Client: The target is the YacL family protein from Pasteurella skyensis: MEYQFTRTALGMIAKCSMEHEAFAYWINNELEGTSDLTLILNKVAECKKVYPSPFEWSLKGKEYSLYIENDEVTVKANNLAATNIEKEQLEEGFDFYTQESFAICGIDDFEQFLLAYQSF

The starting antibody Fv, numbered sequentially along each chain (H: for heavy, L: for light), is: VH: EVQLVESGGDLVKPGGSLKLSCAASRFPLRIYQMSWVRQTPDKRLEWVATISLLGSSTYYPDSVKGRFTISRDNAKNTLYLQMSSLRSEDTAMYYCARDEFFLMDYWGQGTSVTVSS VL: DVVMTQTPLSLPVSLGDQASISCRSSQSLLNYNGKNLLHWYLQKPGQSPKVLMYKASNRFSGVSDRFSGSGSGTDFTLKISRVEAEDLGVYFCSQYYTNPITFGAGTKLELK

Modelled complex:
Amino acid sequence: MEYQFTRTALGMIAKCSMEHEAFAYWINNELEGTSDLTLILNKVAECKKVYPSPFEWSLKGKEYSLYIENDEVTVKANNLAATNIEKEQLEEGFDFYTQESFAICGIDDFEQFLLAYQSF
Amino acid sequence: EVQLVESGGDLVKPGGSLKLSCAASRFPLRIYQMSWVRQTPDKRLEWVATISLLGSSTYYPDSVKGRFTISRDNAKNTLYLQMSSLRSEDTAMYYCARDEFFLMDYWGQGTSVTVSS
Amino acid sequence: DVVMTQTPLSLPVSLGDQASISCRSSQSLLNYNGKNLLHWYLQKPGQSPKVLMYKASNRFSGVSDRFSGSGSGTDFTLKISRVEAEDLGVYFCSQYYTNPITFGAGTKLELK
């Protein structure tokens, strides 16, 4: 997962590579300060601690929700309509719709992303 | 509506191999964990394999570990189960299931595997 | 492995009856977050299994409120307040607390 941070007058802006754009949209628009970031980093640590027990946790946002499920982390747009998206994805290919509405990475890549965001 | 269609079930001899396929339609396979579950002739359900969204993790019970391999081709919207060293106790109806973190919320109609001398 | 014991294995009923199906695990299914890692499935005659309840007490989307799940730790119950013909079939509980995922042997709900 590749990403870049830019500090602006209104705050930090993250950009992610094409496959991971939804992570950038999520972190830019859904985090409510350092308390959310600390909560999420603690959940990443908890996930690793309880291994090999199954771990699942989610944080619902206004437009995007975060899911930690074992060693994989996903961001999903909350308005992902199953019927329309399923038909369109099958006819036109998945990557068209998943770039803005869905992203996934390994939990270690996600932790690195968060730590980089935190330290920037 | 969501569809899962299994294929590749057959009659094989002990020690033989089969590859099962599961074609998904009307939903993108890549956004779901996927599982295989079998129903034995006595109607018991037995979990067989699970593959994570990225395929970074695969999970098996000891009864099939080392003999079965779950895989996915997200570009083809297809799930696979490669079975080898088949035994009579592997005789079952094999279901492909869409999986919300070990909640199998949609199951295919199954493909029948019979392992007999 | 976690053994899931369902009782009864067969439950004859008349339409309109209440029904109660038990599922007991050989170890606690209560995870670190206080959630019970147990699901219920229904397999109607000639059909594949379908999800009914998740995490012991939550109805899956579209499931009638005649169904309720209860219990914690090792003892779980599925109740049907008024049995209808569409409820007939085999009920399975499953656990995912630990690998391997295991199912109960099923409870067949059938007409007297």

Consultant: Every structure and binding outcome discussed here comes from a computational prediction, not a measurement.

Client: What happens with H:F27L and H:F101Y together?

Consultant: Predicted binding is much weaker. H:F27, in CDR-H1, has no lasting contact with the target, while H:F101, in CDR-H3, lies against target residues P54, F55, E56, E69 and N70. The added hydroxyl may crowd that spot, but the candidate cannot be placed reliably and neither mutation is isolated. The start remains the working design.

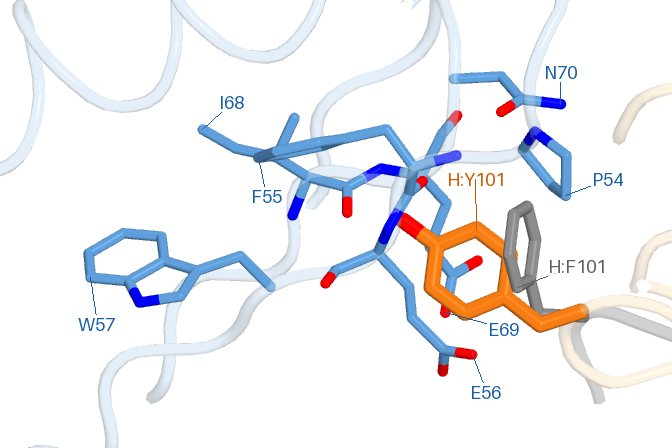
H:F101Y near target P54, F55, E56, E69 and N70, with the old side chain gray, the new one orange and target residues blue. In every panel, a dashed line is a polar contact in that particular model; the description keeps to bonds found in a majority of the models.

Client: And H:F102E on its own?

Consultant: Computed binding drops sharply. This CDR-H3 phenylalanine only grazes target N70, and the mutant has no dependable pose. A carboxylate may be unwelcome near such an acidic surface, or the ring may support the loop.

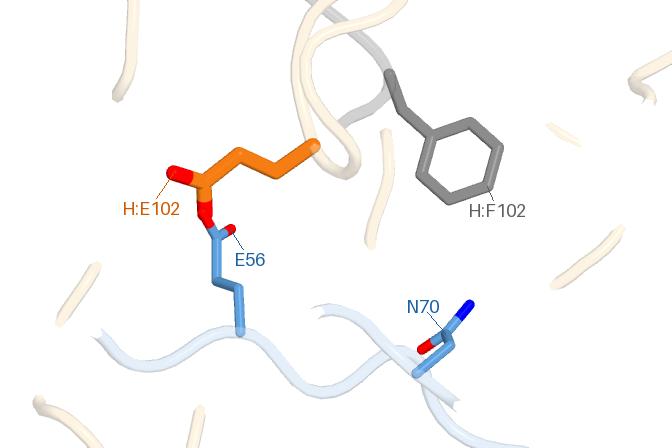
H:F102E with target E56 and N70.

Client: How does H:I31F fare?

Consultant: Predicted binding is about the same. In CDR-H1, the isoleucine rests against the target's F102, and the phenylalanine reaches Y97 as well. That aromatic patch seems to accept either hydrophobic side chain, and the mutation is not kept.

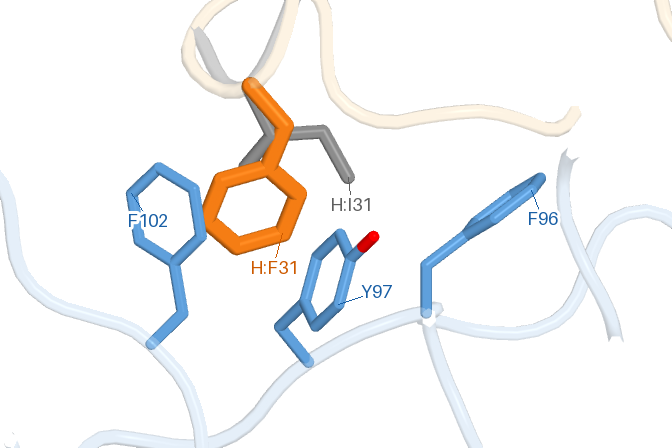
H:I31F with target F96, Y97 and F102.

Client: What about H:R26Q with H:S56N?

Consultant: Computed binding goes down. In CDR-H1, H:R26 has no persistent partner, and the glutamine just brushes target K87, L90 and E91. In CDR-H2, H:S56 hydrogen-bonds to target D71 and E72, whereas the asparagine only skims E72. Losing those bonds without replacement could explain it, though so could removing a positive charge.

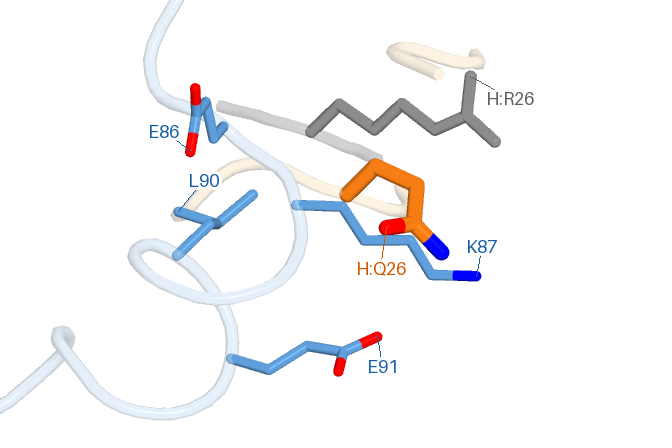
H:R26Q with target E86, K87, L90 and E91.

Client: What does H:Y59D do?

Consultant: It makes predicted binding far weaker. This CDR-H2 tyrosine hydrogen-bonds to target N70, and with aspartate there is no trustworthy pose. The shorter side chain probably cannot reach, and it brings negative charge toward target D71.

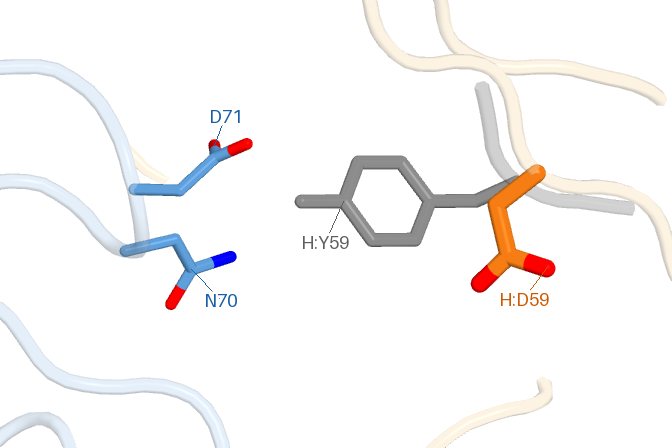
H:Y59D with target N70 and D71.

Client: Suppose H:I31F is paired with L:K55N?

Consultant: Computed binding falls steeply. The candidate's placement is uncertain, but the original residues give H:I31's contact with target F102 and a salt bridge from L:K55, in CDR-L2, to target E56. Since H:I31F alone is neutral, the likely cause is the uncharged asparagine, which cannot form that bridge.

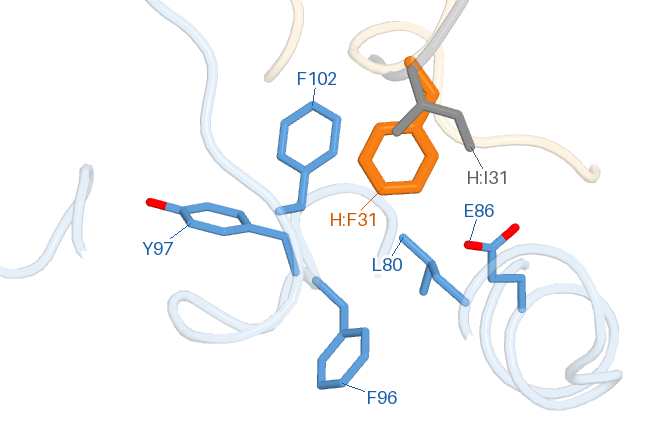
H:I31F with target F96, Y97 and F102.

Client: And H:P28A with L:K55E?

Consultant: Predicted binding is much weaker here too, and no reliable pose emerges. H:P28, in CDR-H1, has only a faint contact with target Q89. Glutamate in place of L:K55 would turn attraction to target E56 into repulsion. That fits the previous candidate, although losing the proline's rigidity may contribute.

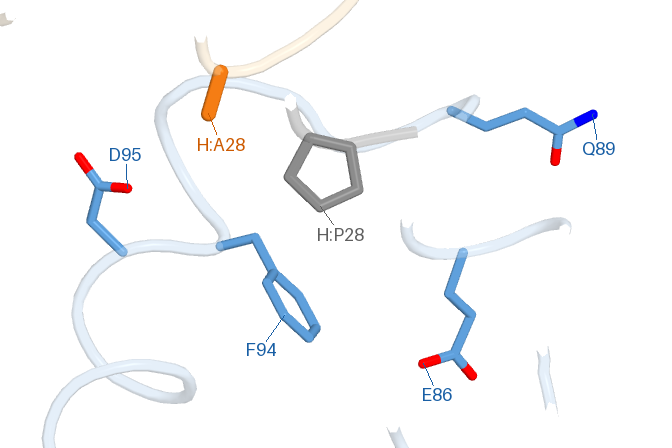
H:P28A with target E86, Q89, F94 and D95.

Client: What comes of H:S52L plus H:F101Y?

Consultant: A large fall in computed binding. H:S52, in CDR-H2, hydrogen-bonds to target E72, which a leucine side chain cannot do, and the tyrosine again alters the ring beside target P54 and F55. Without a credible pose, the effects cannot be separated.

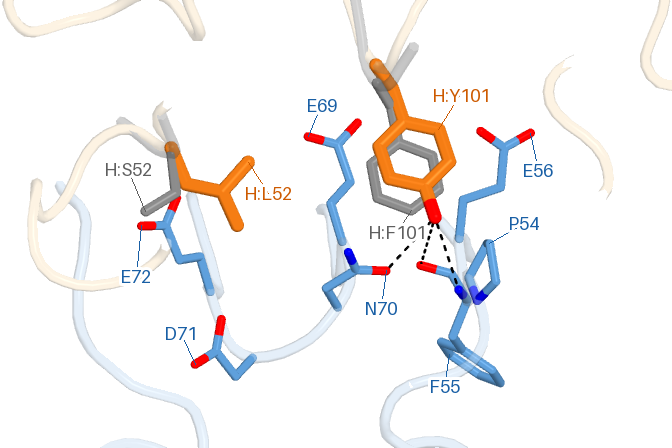
H:S52L and H:F101Y with target P54, F55, E56 and E69 through E72.

Client: How about H:S52N alone?

Consultant: Predicted binding is stronger. Where serine bonds to target E72, asparagine hydrogen-bonds to both D71 and E72 and nestles against E72. H:L53 also settles against E72, while H:S56 gives up its bonds to the pair. The longer amide appears better suited to spanning these neighboring acids. This becomes the working design.

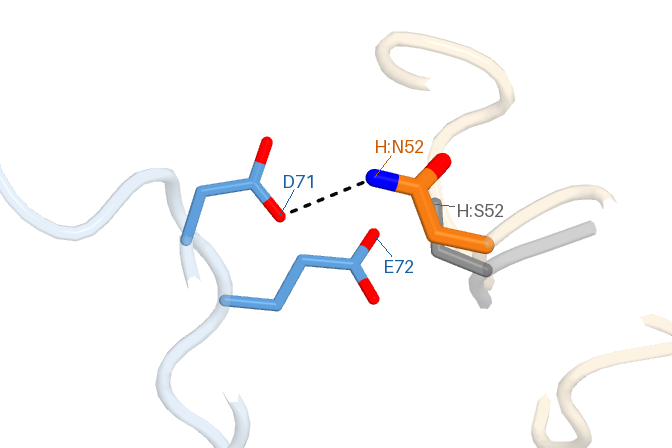
H:S52N with target D71 and E72.

Client: On that design, what do H:Y59Q and H:F102T do?

Consultant: Computed binding goes down a long way. H:Y59 now only grazes target N70 and D71, and the glutamine bonds to Y51 instead. The threonine meets target E56, where H:F102 brushed N70. H:F101 shifts from target P54, F55 and N70 toward Y67 and the E69 backbone, and H:Q33 bonds to N70. These new contacts apparently cannot make up for removing the rings, which fits the earlier single mutations at both positions.

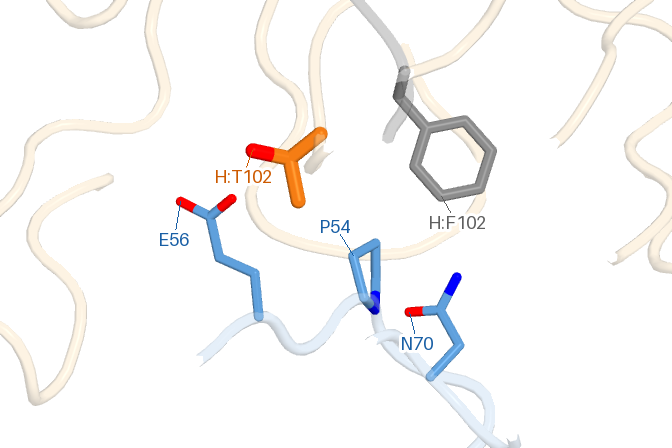
H:F102T with target P54, E56 and N70.

Client: What is the effect of L:Y32R?

Consultant: Predicted binding is essentially unchanged. The CDR-L1 tyrosine lies against target E46 and F55, while the arginine scarcely reaches E46. H:L53 loses its side-on contact with target E72, but H:S57 and H:Y59 gain hydrogen bonds to Y51, so gains may offset losses. The working design keeps its tyrosine.

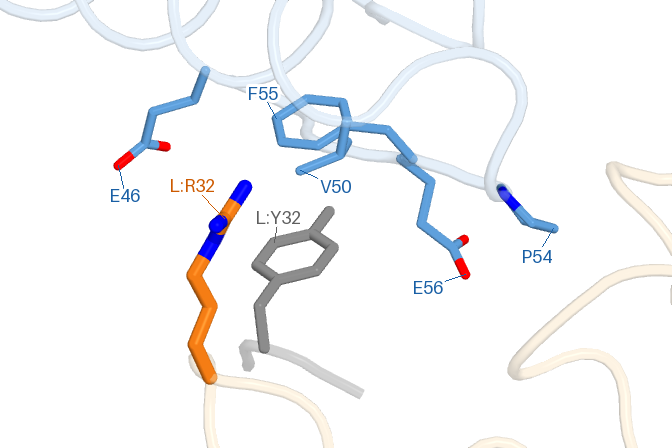
L:Y32R with target E46, V50, P54, F55 and E56.

Client: And H:F101Y combined with L:Y32Q?

Consultant: Predicted binding is far weaker. H:Y101 leaves target P54 but keeps the ring's other neighbors, adding hydrogen bonds to N70 and the F55 backbone. L:Q32 loses target F55 and hardly meets E46, while H:S57 bonds to Y51. These contacts do not readily explain so large a drop. Every candidate carrying H:F101Y declines, which makes it suspect, but it never appears alone.

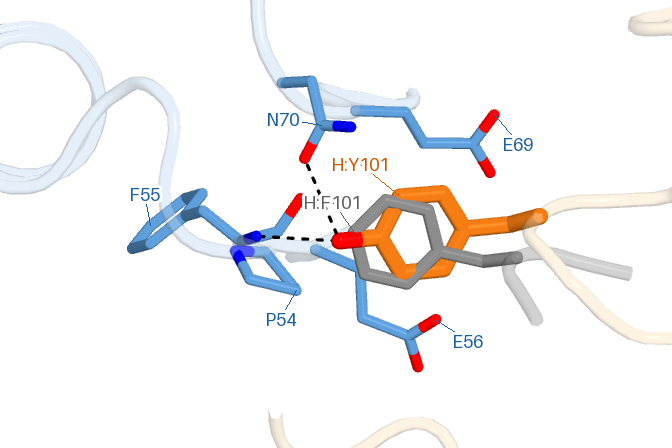
H:F101Y with target P54, F55, E56, E69 and N70.

Client: What about H:Q33W with H:L54R?

Consultant: Computed binding goes up. H:Q33, in CDR-H1, has no regular partner, whereas the tryptophan leans on target E69 and hydrogen-bonds to E69 and E72. In CDR-H2, the arginine retains the leucine's backbone bond to target E72 and its contacts with I104 and C105, and adds a salt bridge to E72. Its long chain seemingly stands in for leucine while its tip pairs with the acid. H:N52 loses its bond to target D71, and L:Y32 leaves E46. Either mutation could drive the gain, and both enter the working design.

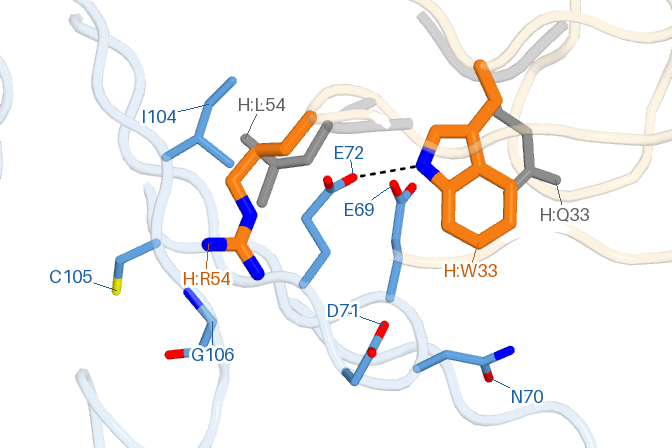
H:Q33W and H:L54R with target E69 through E72, I104 and C105.

Client: And H:F101R with L:N99Y?

Consultant: Predicted binding is stronger with this pair. The arginine keeps the phenylalanine's contacts with target E56 and E69, trades P54, F55 and N70 for Y67, and makes a backbone hydrogen bond to E69. In CDR-L3, L:N99 has no stable contact, but the tyrosine covers target P54. H:W33 exchanges its E69 hydrogen bond for contact with N70, H:N52 regains D71, and H:S57 bonds to Y51. Positive charge plausibly suits the acidic surroundings while the new ring takes over at the proline, though neither mutation is isolated. Both are kept.

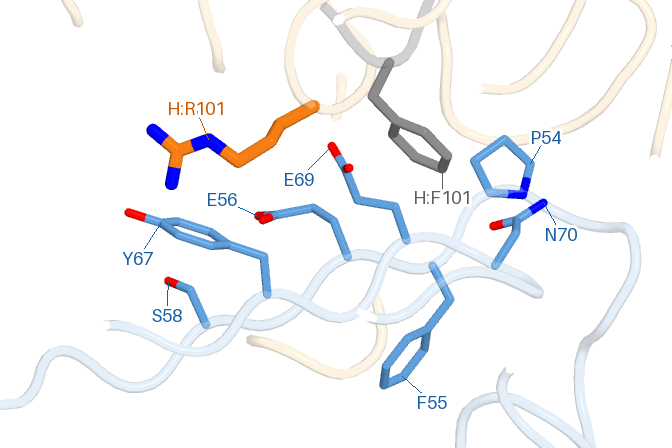
H:F101R with target P54, F55, E56, Y67, E69 and N70.

Client: Which design is best overall?

Consultant: The one carrying H:Q33W, H:S52N, H:L54R, H:F101R and L:N99Y. Its predicted binding is much stronger than the start's, and its interface is modelled with confidence.

Its sequence is: VH: EVQLVESGGDLVKPGGSLKLSCAASRFPLRIYWMSWVRQTPDKRLEWVATINLRGSSTYYPDSVKGRFTISRDNAKNTLYLQMSSLRSEDTAMYYCARDERFLMDYWGQGTSVTVSS VL: DVVMTQTPLSLPVSLGDQASISCRSSQSLLNYNGKNLLHWYLQKPGQSPKVLMYKASNRFSGVSDRFSGSGSGTDFTLKISRVEAEDLGVYFCSQYYTYPITFGAGTKLELK

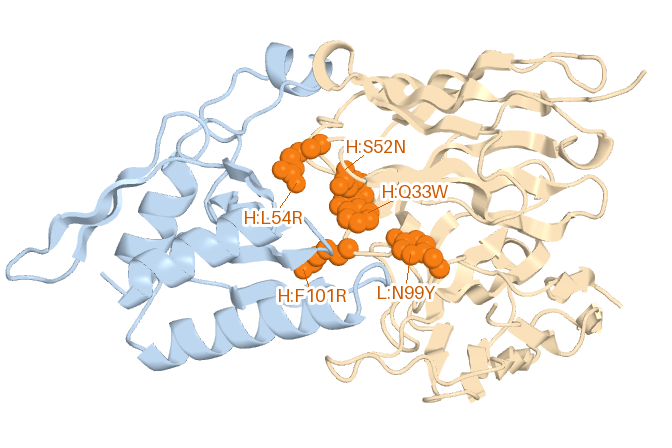
The whole final complex, with the target pale blue, the binder pale orange and side chains that differ from the start as orange spheres.

Client: So what does this target want from a binder?

Consultant: The predictions favor hydrogen-bond donors and positive charge facing its acidic residues. Target E72 is the hub, engaged by H:W33, H:N52, H:R54 and the backbone of H:L53, while H:N52 and H:S57 hold D71 and H:Y59 bonds to N70. L:K55 pairs with target E56, H:R101 lies along E56, Y67 and E69, and H:R30 pairs with D95.

The target's nonpolar patches call for rings or aliphatic chains: H:F102, L:Y32, L:Y96 and L:Y99 around P54 and F55, H:I31 against Y97 and F102, and H:L53 and the chain of H:R54 against I104. The predictions argue against acids replacing H:Y59 or H:F102 and against losing L:K55's positive charge. More tentatively, they disfavor leucine at H:52 and tyrosine at H:101. An extra contact, by itself, does not ensure stronger predicted binding.